# Side-chain replacements in a nanobody designed against GldH

The surface covered by the binder consisted mainly of β-strands and adjoining loops, with hydrophobic side chains lying among charged and polar ones. It belonged to the gliding motility lipoprotein GldH of Phocaeicola paurosaccharolyticus, and the binder was a nanobody (VHH) of 118 residues. Nothing was measured experimentally, and all structures and effects on binding described here came from computational prediction.

Target sequence: MKINSYIILLFTLSLASCQCNTKYHSYCSTSTGGWHKGDTLSYEIPSNLEKGEYIIEVGIRHSGIYKYKNIWIEVANNFTDSKKIKCDSIQLILADKEGNWLGKGISGLYQKDSLLTKKFTVTNSNKAKISVRHIMRDKNLPGIRDFGIKLIKVSN

Starting nanobody: EVQLVESGGGLVQPGGSLRLSCAASGYTFSTFAHGWYRQAPGKGREFVAAILVSGSTLYADSVKGRFTISRDNSKNTVYLQMNSLRAEDTAVYYCAAFEENSISSDYWGQGTQVTVSS

The predicted pose of the binder on its target:
Amino acid sequence: MKINSYIILLFTLSLASCQCNTKYHSYCSTSTGGWHKGDTLSYEIPSNLEKGEYIIEVGIRHSGIYKYKNIWIEVANNFTDSKKIKCDSIQLILADKEGNWLGKGISGLYQKDSLLTKKFTVTNSNKAKISVRHIMRDKNLPGIRDFGIKLIKVSN
Amino acid sequence: EVQLVESGGGLVQPGGSLRLSCAASGYTFSTFAHGWYRQAPGKGREFVAAILVSGSTLYADSVKGRFTISRDNSKNTVYLQMNSLRAEDTAVYYCAAFEENSISSDYWGQGTQVTVSS
Repeated sequence: MKINSYIILLFTLSLASCQCNTKYHSYCSTSTGGWHKGDTLSYEIPSNLEKGEYIIEVGIRHSGIYKYKNIWIEVANNFTDSKKIKCDSIQLILADKEGNWLGKGISGLYQKDSLLTKKFTVTNSNKAKISVRHIMRDKNLPGIRDFGIKLIKVSN
Repeated sequence: EVQLVESGGGLVQPGGSLRLSCAASGYTFSTFAHGWYRQAPGKGREFVAAILVSGSTLYADSVKGRFTISRDNSKNTVYLQMNSLRAEDTAVYYCAAFEENSISSDYWGQGTQVTVSS
């Protein structure tokens, strides 16, 4: 059977399109000593982001030294107006009642992904930005390593 | 106690269909969003579909047009109709419930195995 190289390539491109609704996915790292309260993580969205409805999936990477079962974060965006900031306070649950980490772990580093169940409308993609900070009482959160933002374009 | 119990998994040939059910108890079903995630061996858990409190539905690109999420509030049950199944759909499928407010509480089922193989 003769298989043309770009028939195989076209097949590969079709499989790669499994992430077509994901229009942005990026992680920011915190300091080596943890996530400081004044350390606002900034996610600069490409200027060609399609207008429409999105849902946000967040990811947090942490070590086993993190001392709480949860974390409160603030997610801020300017999706409808570049000068109007909208904020959402979100609690992420990282461990069960017994203290077992819910994230998928390899070598003591755990990743917990969570879907925010709120739709976000993008009407202005010019200088679109997401900002994330923790809103726990602590000044610093040792053990928090990375935070990720994924924008998923929604379809009905 | 919150419970999410998946059923309807199994072995099916490529191109076949399965319908998954998720029976929920221990919370007010109609005030939560519900979804399906899946996890193939050696991979992370990935989003498949969700139905919001409003009834709006969301699908991953890989399943759009083949899978349909639905719910029956009177039976506290979420469904996933899976058509035109492919080998790539082989995974453990998890039902999830998400509170639609500023407190992100999530509940997960134990999972049901779906295997697509000739």

Residues were numbered sequentially along each chain, without an antibody numbering scheme. In the starting model, the binder's framework hydrogen-bonded through Y37 to target E57 and placed F47 against target L115 and K64 against target S155. In the binding loops, A33 of CDR1 rested on target T117 and L58 of CDR2 on target V154. CDR3 met target T117 through F98 and the backbone of E99, target W72 through I103, and target K112 through a salt bridge from D106.

Each mutant was made from the best design so far, called the parent, and compared with it.

## 1. L58V

Binder L58 in CDR2, which lay against target V154, was shortened to valine. The L58V mutant's engagement with the target was predicted to intensify, and it became the parent.

The binder shifted its pose, and V58 contacted target I55 and I152 as well as V154. Binder T57 gained a main-chain hydrogen bond with the backbone of target S155, and binder D61 gained hydrogen bonds to target T22. The compact, branched side chain probably let CDR2 settle more snugly onto this hydrophobic patch.

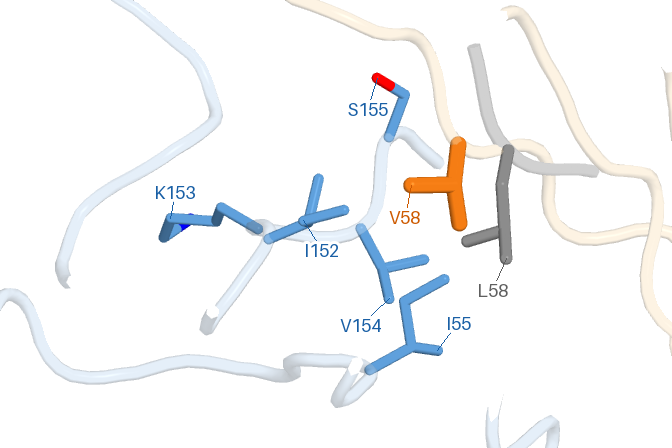
L58V, with the old side chain in gray, the new one in orange, and target I55, I152, K153, V154 and S155 in blue. Dashes in these pictures mark polar contacts in a single prediction; some don't hold up in repeat predictions, and the text doesn't count them.

## 2. N101K

Binder N101 in CDR3, which had no persistent contact with the target, was replaced by lysine. Binding was modelled for N101K, which hurt it severely.

The mutant could not be placed reliably on the target. No lost contact explained this, although a changed loop shape or an added positive charge near the target's lysines may have contributed.

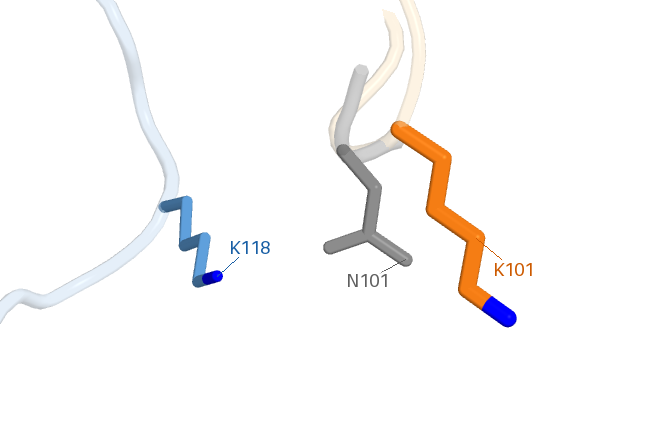
N101K, shown with target K118.

## 3. L52H

Histidine replaced binder L52, a CDR2 residue that nestled against target I55, T117 and K119. When L52H was introduced into the parent, predicted binding declined sharply.

No dependable bound arrangement emerged. Leucine probably suited the nonpolar parts of these target side chains better than a flat, more polar ring did.

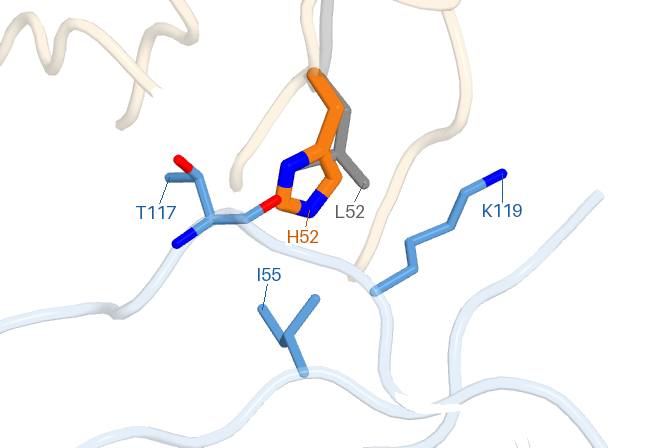
L52H laid onto the parent's pose, with target I55, T117 and K119.

## 4. S56T

Binder S56 in CDR2 only grazed target K119, V154 and S155, and threonine added a methyl group there. Judged against the parent, S56T conferred greatly diminished binding in the prediction.

T56 hydrogen-bonded to target K119 and lay against both K119 and V154, but the main-chain bond between binder T57 and target S155 disappeared. The branched side chain may have displaced the neighbouring backbone, at a cost that its own new contacts did not repay.

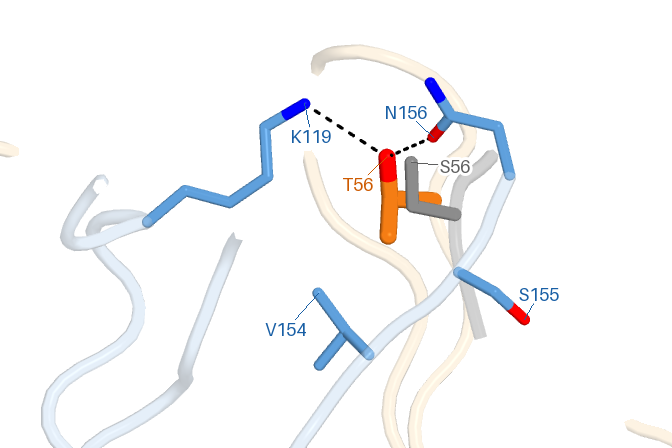
S56T, shown with target K119, V154, S155 and N156.

## 5. F98I

Binder F98 in CDR3, which covered target L115 and T117, was changed to isoleucine. The F98I mutant was predicted to lose affinity.

I98 still met T117 but no longer reached L115. The hydrogen bond from binder Y37 to target E57 was also lost, while binder S54 gained one to target K119. Hydrophobic character alone seemed insufficient without the reach of the aromatic ring.

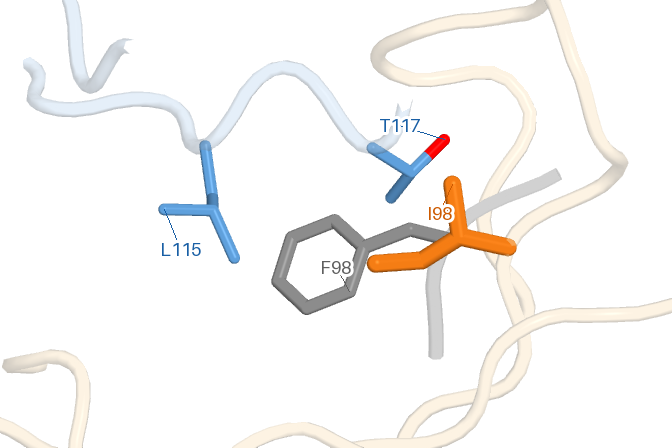
F98I, shown with target L115 and T117.

## 6. S56V/T57S/Y59T

Three CDR2 residues were replaced together. In the parent, S56 lightly touched target K119, V154 and S155, T57 paired its backbone with that of target S155, and the backbone of Y59 hydrogen-bonded to target N21. The computed effect of S56V/T57S/Y59T on binding was strongly negative.

The binder's position became too uncertain to assign contacts. Valine shares the branching of the threonine tried earlier at position 56, but the loss could not be attributed to any single replacement.

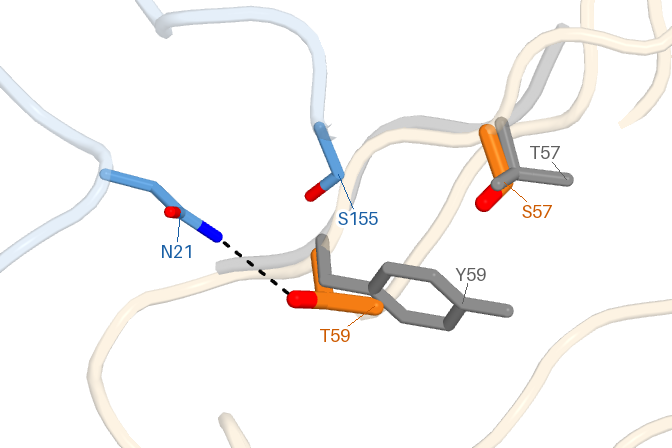
Y59T and T57S, shown with target N21 and S155.

## 7. D106N

Binder D106 in CDR3, which formed a salt bridge with target K112 and a hydrogen bond to target S114, was replaced by its neutral amide counterpart. The D106N mutant's engagement with the target was expected to fade.

N106 made no lasting contact with the target. Because the two side chains are nearly the same size, the negative charge was probably what held this position to the lysine.

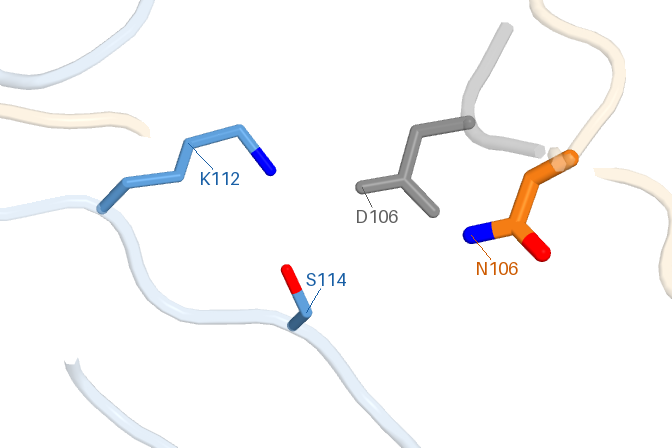
D106N, shown with target K112 and S114.

## 8. V58L/F98Y/E100Q

This mutant restored leucine at binder position 58, where valine contacted target I55, I152 and V154. It also added a hydroxyl to F98, which lay over target L115 and T117, and neutralized E100, which brushed target T117. Binding was modelled for the combination, which hurt it greatly.

The prediction gave no trustworthy pose. Reversing the earlier favorable replacement at position 58 plausibly contributed, but the effects of the three changes were not separated.

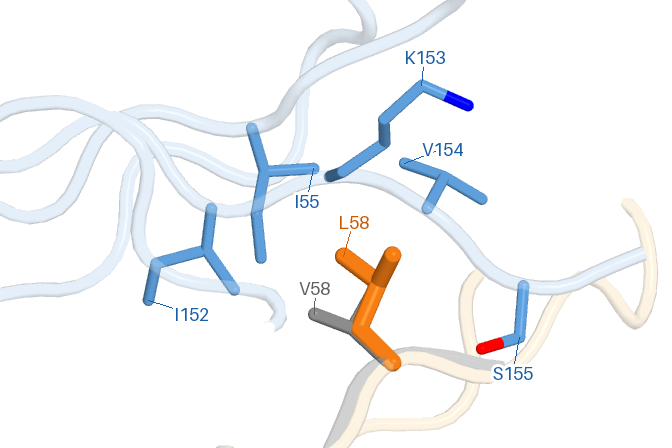
V58L laid onto the parent's pose, with target I55, I152, K153, V154 and S155.

## 9. T57I

Isoleucine replaced binder T57, the CDR2 residue whose main chain bonded to that of target S155. When T57I was introduced into the parent, computed binding declined.

I57 kept the backbone bond, so the contacts did not account for the result. A larger nonpolar side chain may have been a poor exchange where it found no hydrophobic partner on the target.

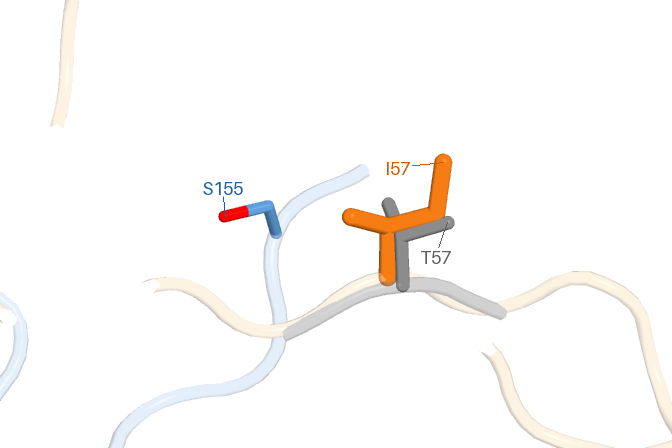
T57I, shown with target S155.

## 10. L52N

Binder L52, in contact with target I55, T117 and K119, was changed to asparagine. Relative to the parent, L52N conferred much weaker predicted binding.

As with histidine, no reliable complex was obtained. Asparagine is close to leucine in size but polar, which suggested that this site needed a nonpolar surface.

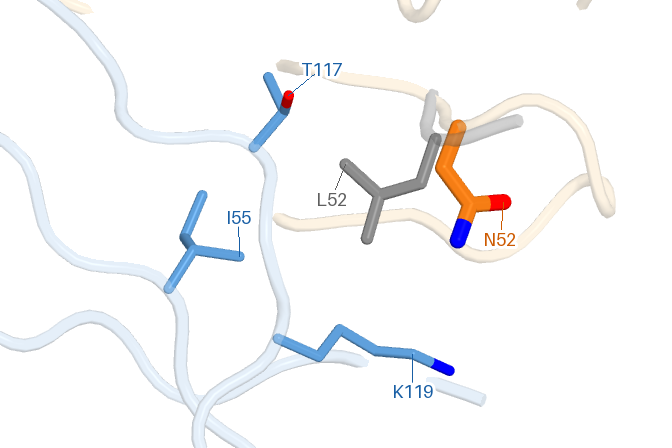
L52N laid onto the parent's pose, with target I55, T117 and K119.

## 11. S104T

Binder S104 in CDR3 was replaced by threonine. The serine touched target L92 and bonded to the backbone of target Q91 through both its main chain and its side chain. The S104T mutant gained affinity in the model and became the parent, with L58V retained.

T104 kept the side-chain bond to the Q91 backbone, gave up the main-chain pairing, and leaned on target I90 instead of L92. The added methyl group may have made a better match to the hydrophobic I90.

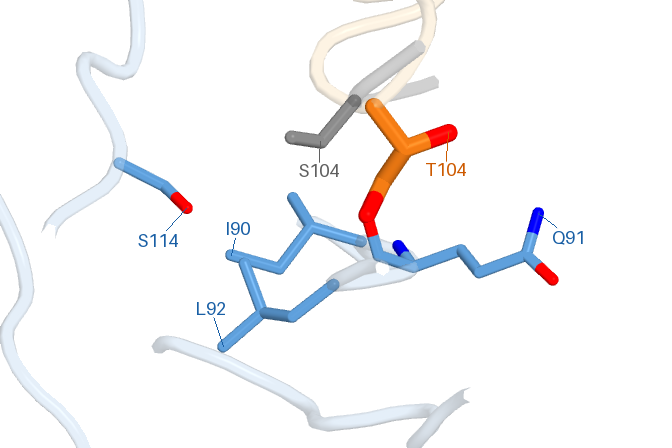
S104T, shown with target I90, Q91, L92 and S114.

## 12. S54D/I103Y/T104N

These replacements spanned two binder loops. In CDR2, S54 made only glancing contact with target K119. In CDR3, I103 had no stable partner in this parent, while T104 touched target I90 and bonded to the backbone of target Q91. The predicted effect of S54D/I103Y/T104N on binding was strongly positive, and all three were carried into the new parent.

D54 formed a salt bridge with K119. Y103 lay against target W72 and bonded through its backbone to Q91, and N104 preserved the contacts of threonine. Binder S102 also came against W72, and the backbone of binder T57 gained further hydrogen bonding to target S155. Charge pairing and aromatic packing were both plausible sources of the gain, but no replacement was tested alone.

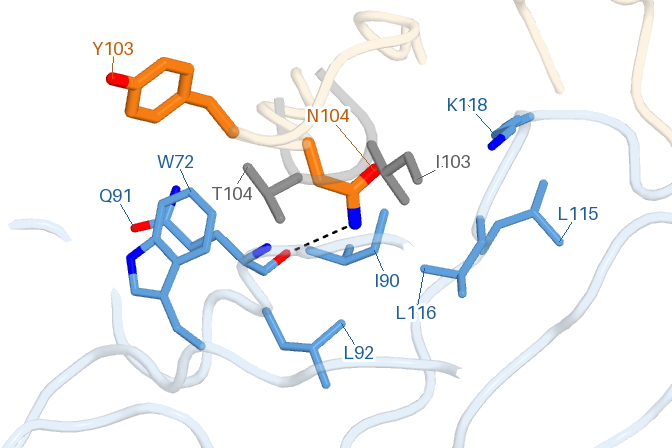
T104N and I103Y, shown with target residues including W72, I90, Q91 and L92.

## 13. F98L

Leucine replaced binder F98, which still spanned target L115 and T117. The F98L mutant's engagement with the target was predicted to weaken.

Like isoleucine, L98 retained T117 and lost L115. Binder Y103 picked up target I90 and L116, but binder S102 lost its contact with target W72 and its backbone pairing with target Q91. Binder T57 also lost its recently gained bond to target S155. Both aliphatic replacements thus suggested that the phenyl ring was better able to bridge this patch.

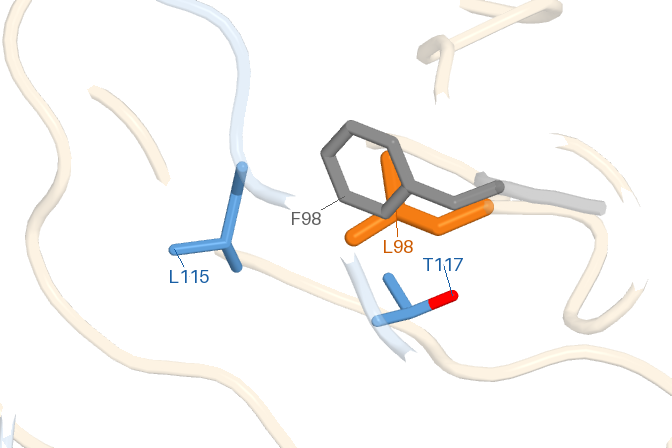
F98L, shown with target L115 and T117.

## 14. S102Q

Binder S102 in CDR3 was lengthened to glutamine. The serine rested on target W72, hydrogen-bonded to the backbone of target S89, and paired its main chain with that of target Q91. Binding was modelled for S102Q, which neither helped nor hurt appreciably, and the parent was kept.

Q102 lost the bond to S89 but maintained the W72 and Q91 contacts. The serine hydroxyl therefore appeared dispensable, or its loss was offset by the longer side chain.

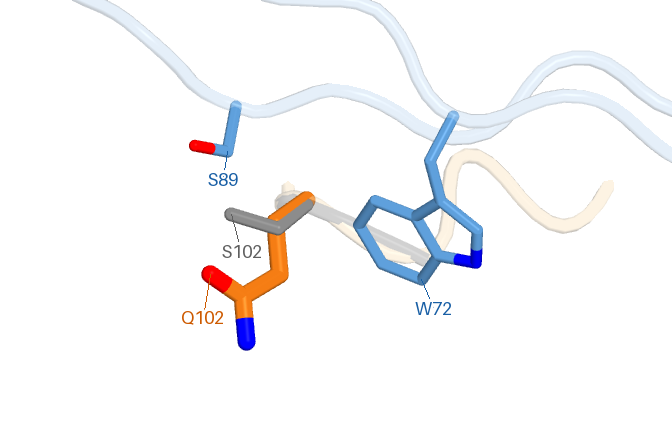
S102Q, shown with target W72 and S89.

## 15. L52I

Binder L52, still seated against target I55, T117 and K119, was exchanged for its isomer isoleucine. When L52I was introduced into the parent, predicted binding fell steeply.

I52 touched only I55. Binder T57 lost its additional bond to target S155, and binder K64 lost its bond to the backbone of target Q19. Together with the histidine and asparagine mutants, this implied that leucine's shape mattered as well as its hydrophobicity.

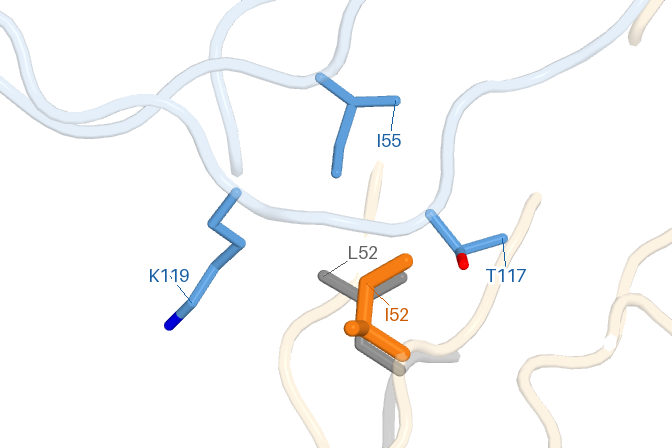
L52I, shown with target I55, T117 and K119.

## The best design and what the target favored

The best design was mutant 12, which differed from the starting nanobody by S54D/L58V/I103Y/S104N. It was predicted to bind far better than the start, and its interface was modelled with confidence.

Final nanobody: EVQLVESGGGLVQPGGSLRLSCAASGYTFSTFAHGWYRQAPGKGREFVAAILVDGSTVYADSVKGRFTISRDNSKNTVYLQMNSLRAEDTAVYYCAAFEENSYNSDYWGQGTQVTVSS

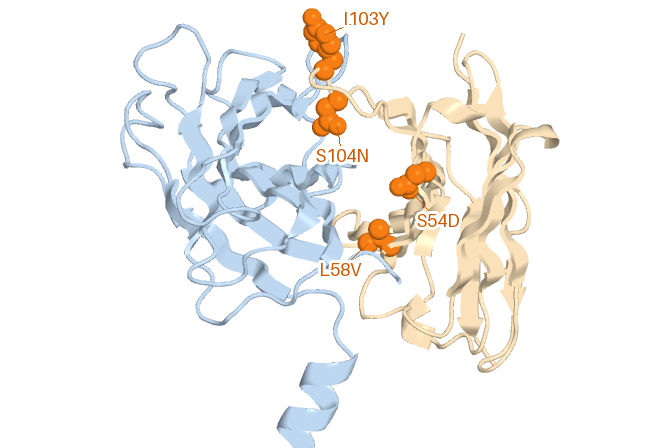
The whole final complex, with the target in pale blue, the binder in pale orange, and side chains that differ from the start as orange spheres.

The predictions favored a closely fitted hydrophobic center. On the binder, this meant leucine at 52 against target I55, T117 and K119, valine at 58 against target I55, I152 and V154, and phenylalanine at 98 across target L115 and T117. Around it, they favored acidic residues facing target lysines, with D106 at K112 and D54 at K119, and an aromatic residue at 103 beside target W72. Support for D54, Y103 and N104 came only from their combination.

Backbone hydrogen bonds held the margins, joining CDR2 to target S155 and N21, and CDR3 to target Q91. Threonine or asparagine at binder position 104 could both touch target I90 and bond to the Q91 backbone, while position 102 accepted serine or glutamine.

The predictions argued against polar or β-branched residues at binder position 52, smaller aliphatic residues at 98, and removal of the charge at 106. They also disfavored isoleucine at 57, lysine at 101 and threonine at 56, where added side-chain contacts came at the expense of a neighbouring backbone bond.